Recognition of a GNAT family N-acetyltransferase by a helical minibinder

A strand tyrosine, accompanied by two glutamates, marked the place where the target, a GNAT family N-acetyltransferase, received the tail of a 77-residue minibinder. All structures and outcomes described here reflect a computational view of the interface rather than laboratory measurement.

Target sequence: MSQRGFEVRRTTEDDWAEVRALRLEMLTDTPLAYLETLEHAHRRSEAEWRAWAREGSSASSITVAAIADDGRWVGTMLSKVPVGSPGAFLYGVYVAPSHRGRAAGVTDALLDEIEAWAAGRGDTLSLEVHEHNARAIAAYRARGFTETGTTRPYPLDRTTRELEMRKHLTSPAR

Starting binder: MTPYEKAKAAAEKLAAGFSDEDYKRLREESSAMSEEEADSVLEDIHNVRQDAKAEGDTDLAEAAYFLIMLIEGFMLR

In silico complex, binder last:
Amino acid sequence: MSQRGFEVRRTTEDDWAEVRALRLEMLTDTPLAYLETLEHAHRRSEAEWRAWAREGSSASSITVAAIADDGRWVGTMLSKVPVGSPGAFLYGVYVAPSHRGRAAGVTDALLDEIEAWAAGRGDTLSLEVHEHNARAIAAYRARGFTETGTTRPYPLDRTTRELEMRKHLTSPAR
Amino acid sequence: MTPYEKAKAAAEKLAAGFSDEDYKRLREESSAMSEEEADSVLEDIHNVRQDAKAEGDTDLAEAAYFLIMLIEGFMLR
């Protein structure tokens, strides 16, 4: 049993069913926070979910999950370096309602893992967040992210925009 | 059209403004690509971005980068 009630680790191919289940949960819970639709996610094949889970432990991408002591998956984050980008981007951020907030520690633990991975792939970690998601924006600011000043239309409601935020990463000593 | 020309046309249309139908089609196309196909398409869009930057076409360069982020988002976000 972990002291904080959960562990964080990278996904592997054998995790595909849990990766799928959590992805469907996040798209059901907060559909407007993500670009993929629930309907589309339901159509992904097992092979596609296995590839997703397997890529979570690759050199080119990472997917981490927070897993409670009872085995329930309560959070996830994903990162990769988009082509042409000088640093990594953060994607797929979800924490189950039961584990949200700074006291639970899930968001911080997931971000610690992502930032450690990203520091080996460039000097920055970037993300996009909906302009109306004040809670997420505040959480990222508390982690050292700042707005870059770049915004882009939100694809699912073009009357609103997504804000780009970026954190400068501290390279590991040596 | 060549893959580069298709990538450029898509970025130009995004710069001019995607309709709801354009976003739906992009999402469907992105979701249908293998990782290898996506890597190839993303590299073509990257080349469009680099050419646009070299020509001083900042609107097209920004649209090309946004197109990369959209495809990544539809596949991962």

Each variant was compared with the parent sequence, meaning the best design up to that point, and its edits were kept only if it improved on that parent.

The edits R49→W and R77→A rendered the binder far less potent in prediction. Binder R49, in helix 3, had only grazed target G84. The terminal R77 had rested against target L35 and Y91, formed salt bridges with E128 and E162, and hydrogen-bonded through its backbone to R23. The variant had no reliable pose, and the pair left each edit's share unresolved.

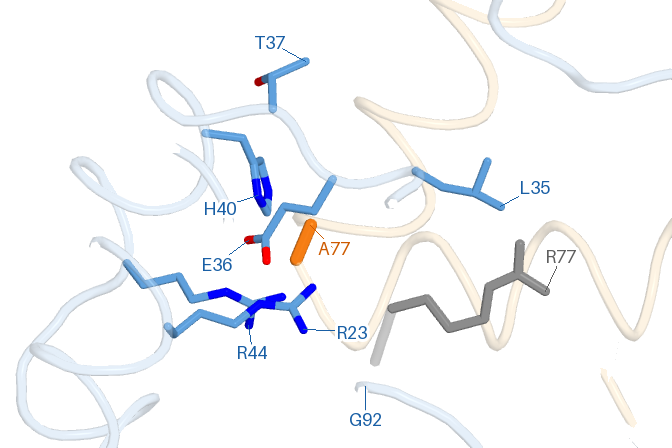
R77→A overlaid on the parent's pose, with the old side chain gray, the new one orange and target residues, including R23, L35 and E36, blue. Only one of the repeated predictions is pictured each time, with dashes for its possible hydrogen bonds; a bond that most other predictions lack is treated as absent in the text.

S19→W was likely a major setback. This binder loop serine had made only glancing contact with target R158, and the variant could not be placed with confidence. The loop may have been unable to accommodate an indole, though so slight a contact did not explain the loss.

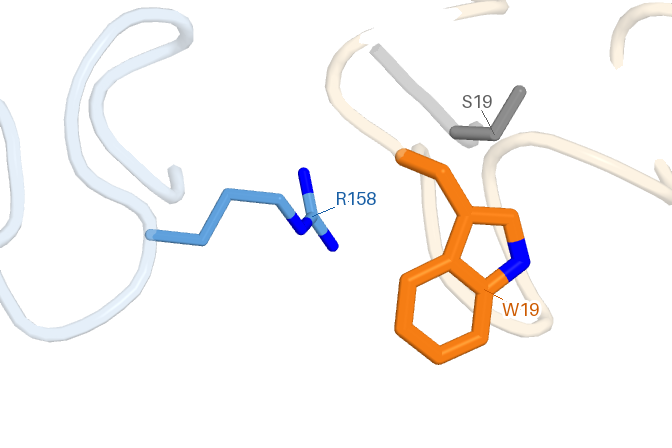
S19→W beside target R158.

With Y65→Q, predicted affinity was lower than the parent's. The tyrosine, in binder helix 4, had brushed target S85, F89 and R152, whereas glutamine gave no dependable pose. A flexible amide was probably a poorer neighbor for F89 than an aromatic ring.

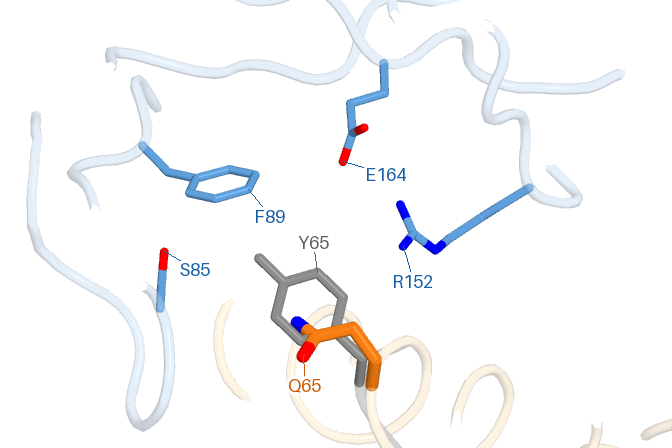
Y65→Q with target S85, F89 and R152.

Checked in silico, R77→W looked like a severe downgrade. No convincing pose remained. Tryptophan offered ample packing surface, but presumably could not replace the positive charge that had paired with target E128 and E162.

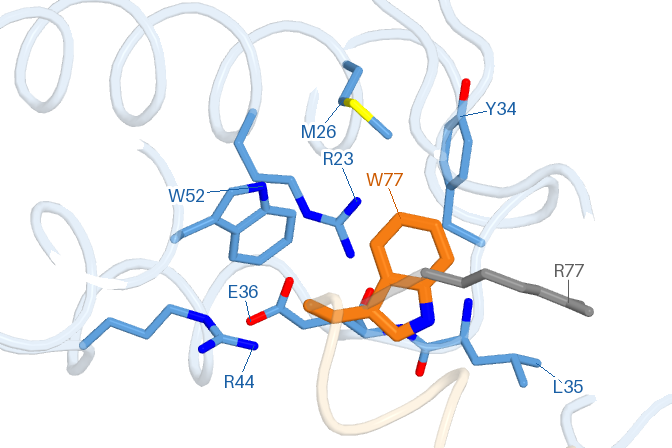
R77→W overlaid on the parent's pose, near target R23, Y34, L35 and W52.

Should the binder carry R77→Y, its affinity was expected to fall steeply. Its placement again became uncertain. A phenol can donate a hydrogen bond, but this seemed a poor substitute for arginine's salt bridges to the target glutamates.

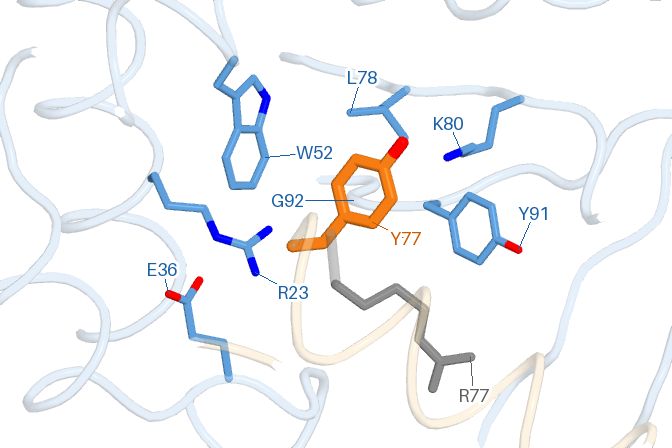
R77→Y overlaid on the parent's pose, near target R23, L78 and Y91.

Together, Y65→I and R77→I made modelled binding much weaker. They removed both the ring near target F89 and the charge near E128 and E162, leaving no trustworthy pose. Either loss could have contributed.

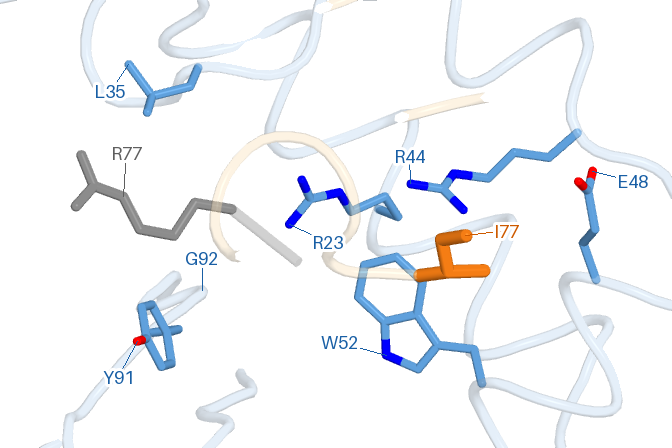
R77→I overlaid on the parent's pose, near target R23, L35 and Y91.

E72→W with F74→M was likely a large step backward. In binder helix 4, E72 had lain against target K80 in a salt bridge, while F74 had leaned on target L35. Without a secure pose, crowding by tryptophan could not be distinguished from the loss of these contacts.

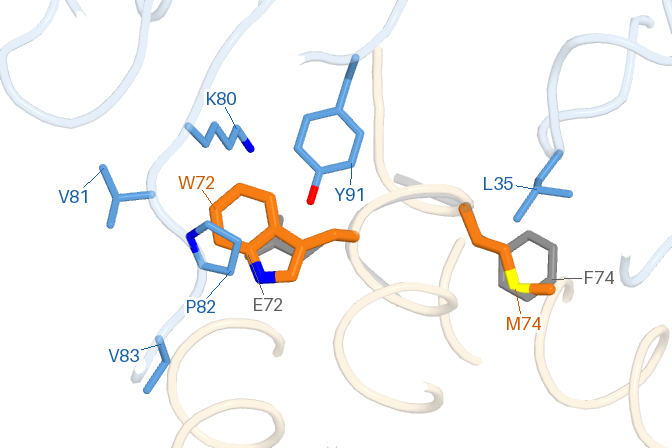
E72→W and F74→M with target L35, K80 and P82.

For Y65→W, computed affinity was far higher than the parent's. Where tyrosine had merely skimmed the surface, tryptophan settled against target P82, S85 and F89. The larger indole apparently reached the proline and phenylalanine rings, both good partners for an aromatic face. This variant became the parent sequence.

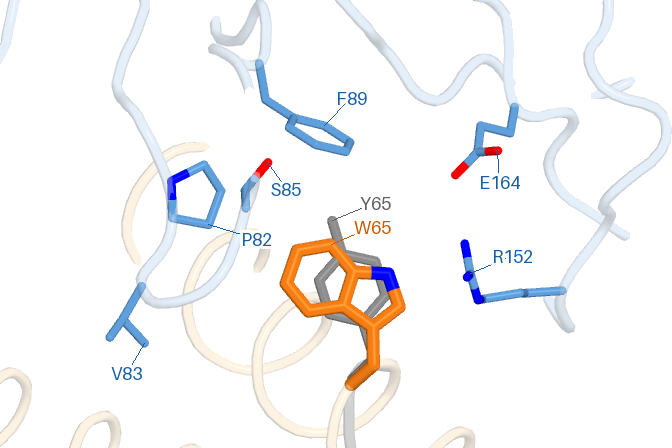
Y65→W with target P82, S85 and F89.

In silico, S19→Y with W65→Y looked like a sharp downgrade. Binder Y19 scarcely met target R158, although neighboring D20 gained packing there. The restored Y65 only brushed target V83, S85 and F89. Loss of the indole's packing was a plausible cause, but Y19 may have added to it.

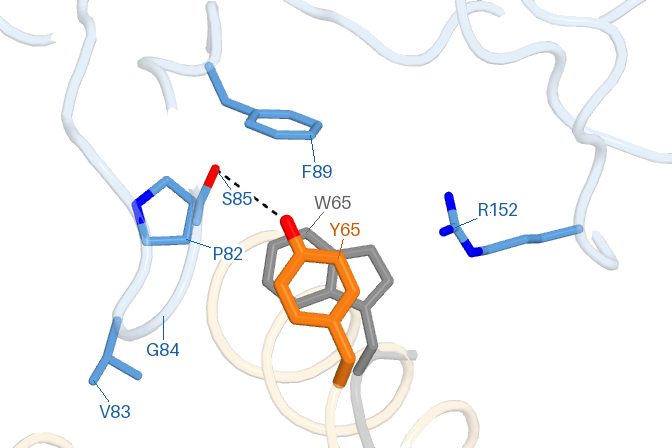
W65→Y with target P82, V83, S85 and F89.

If the binder carried Y23→M, its affinity was expected to hold steady. In helix 2, tyrosine had contacted target P155 and R158, and methionine retained only P155. Nonpolar contact with the proline seemed sufficient. The parent sequence was unchanged.

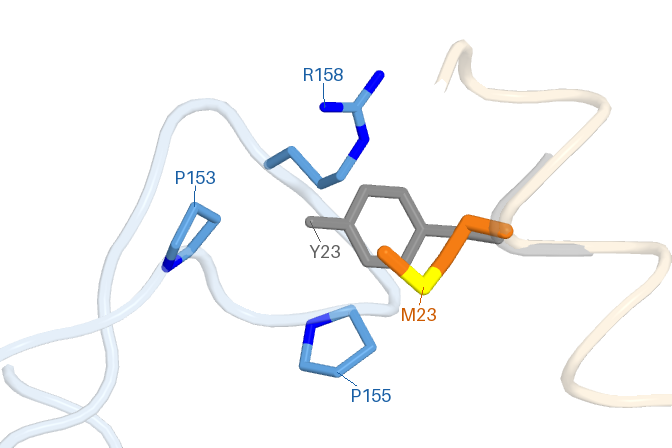
Y23→M with target P155 and R158.

E72→A rendered the binder less potent in prediction. Alanine gave up both the packing and the salt bridge with target K80, and made only faint contact with Y91. The loss could have reflected reach, charge or both.

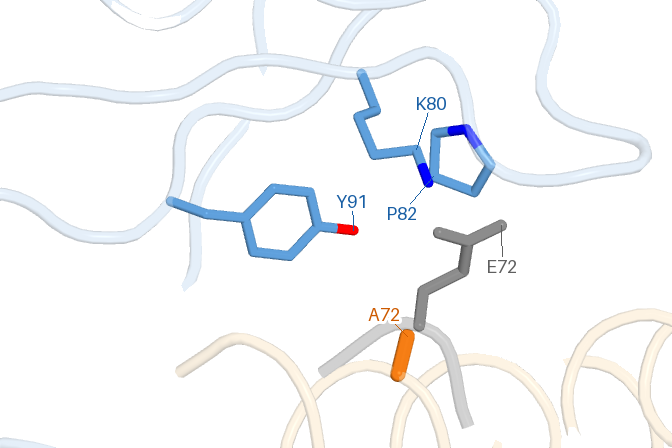
E72→A with target K80, P82 and Y91.

Y23→M with R27→Q was likely an improvement. Binder M23 again rested on target P155. One turn along helix 2, R27 had packed against target L156, whereas glutamine lightly touched L35 and L156. Elsewhere, the backbone of binder S19 gained a hydrogen bond to target R158, binder D39 paired with target K80, and binder E35 packed against target E55. A backbone hydrogen bond between binder R77 and target E36 disappeared. Since Y23→M alone had been neutral, R27→Q seemed responsible, by itself or in concert with methionine, perhaps by letting the interface resettle. Both edits were carried forward.

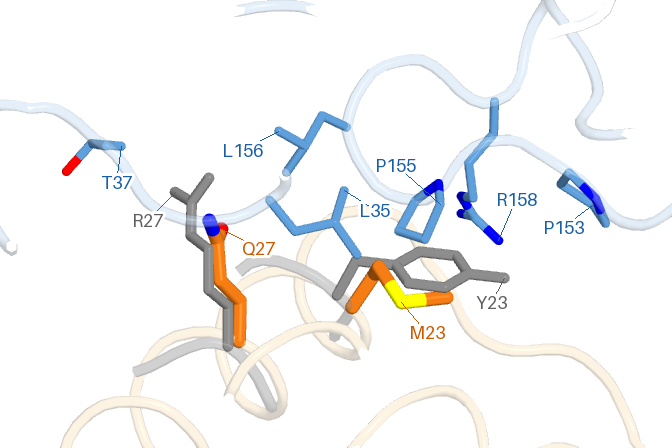
Y23→M and R27→Q with target L35, P155, L156 and R158.

With S19→R, predicted affinity dropped below the parent's. The backbone hydrogen bond to target R158 gave way to a marginal contact, and binder D39 lost its bridge to target K80, although binder R77 gained a hydrogen bond to the backbone of target E128. Charge repulsion was possible, but the tryptophan result suggested that this loop also disfavored bulk.

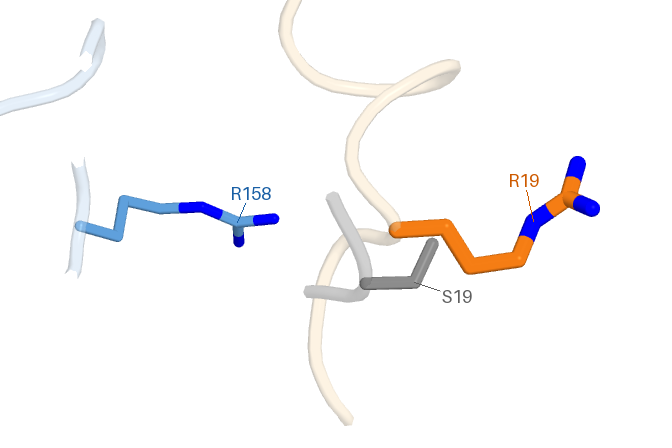
S19→R beside target R158.

Checked computationally, E35→F with F66→R looked like an upgrade. Binder E35, in helix 3, had held a negative charge close to target E55. Phenylalanine removed that charge and lay against A51, W52 and E55 on a target helix. In helix 4, R66 traded packing on target R152 for an approach between like charges. The chemistry pointed to F35 as the benefit, but neither edit was tested alone. Both entered the parent sequence.

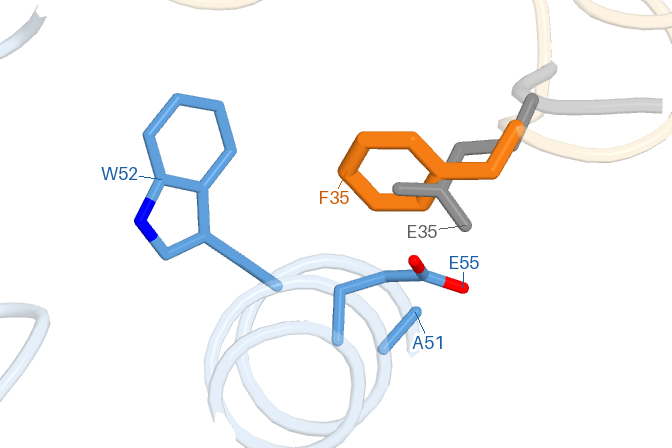
E35→F with target A51, W52 and E55.

Should the binder carry L70→V and R77→Y, its affinity was predicted to fall greatly. In helix 4, the shorter valine lost leucine's contact with target P155. Y77 preserved the backbone hydrogen bonds and the packing on target L35 and Y91, and even hydrogen-bonded to the backbone of E128, but the salt bridges were gone. Hydrogen bonds from binder S19 and R49 were lost too. The result fitted a need for charge at position 77, though valine may have shared the blame.

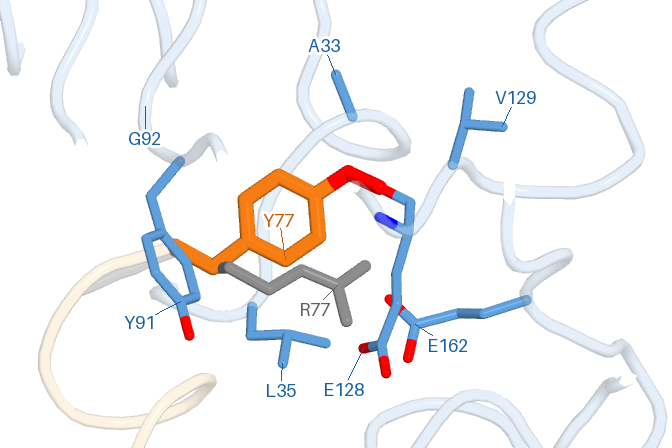
R77→Y with target L35, Y91, E128 and E162.

E72→L with M75→R left the binder neither more nor less potent in the model. Leucine kept the packing on target K80 and P82, although K80 lost its salt bridges with binder positions 72 and 39. R75, like the methionine before it in helix 4, hardly reached target R44 and W52. Set beside the alanine variant, this suggested that packing mattered more than charge at position 72, unless R75 had compensated. Neither edit was kept.

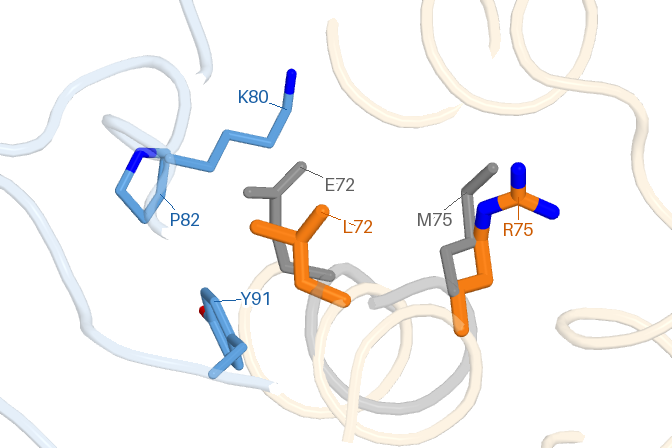
E72→L and M75→R with target K80, P82 and Y91.

The best design combined Y23→M, R27→Q, E35→F, Y65→W and F66→R. Its interface was confidently modelled, and its predicted binding was far better than that of the starting binder.

Final binder: MTPYEKAKAAAEKLAAGFSDEDMKRLQEESSAMSFEEADSVLEDIHNVRQDAKAEGDTDLAEAAWRLIMLIEGFMLR

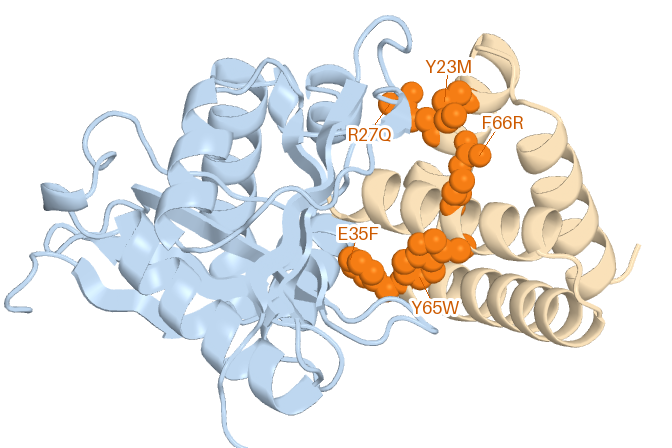
The final complex, with the target pale blue, the binder pale orange and the side chains that differ from the start as orange spheres.

Overall, the predictions favored a terminal arginine at binder position 77, lying against target Y91 and paired with E128 and E162, and a tryptophan at 65 covering target P82 and F89. Position 72 appeared to need enough length to pack against target K80, as glutamate and leucine did, and position 23 accepted methionine or tyrosine against target P155. Glutamine at 27, which hydrogen-bonded to the backbone of target L35 in the final model, and phenylalanine at 35, against target A51, W52 and E55, were each favored as part of a pair of edits. The predictions argued against uncharged replacements at 77, smaller side chains at 65, alanine at 72 and bulky substitutes for the loop serine at 19.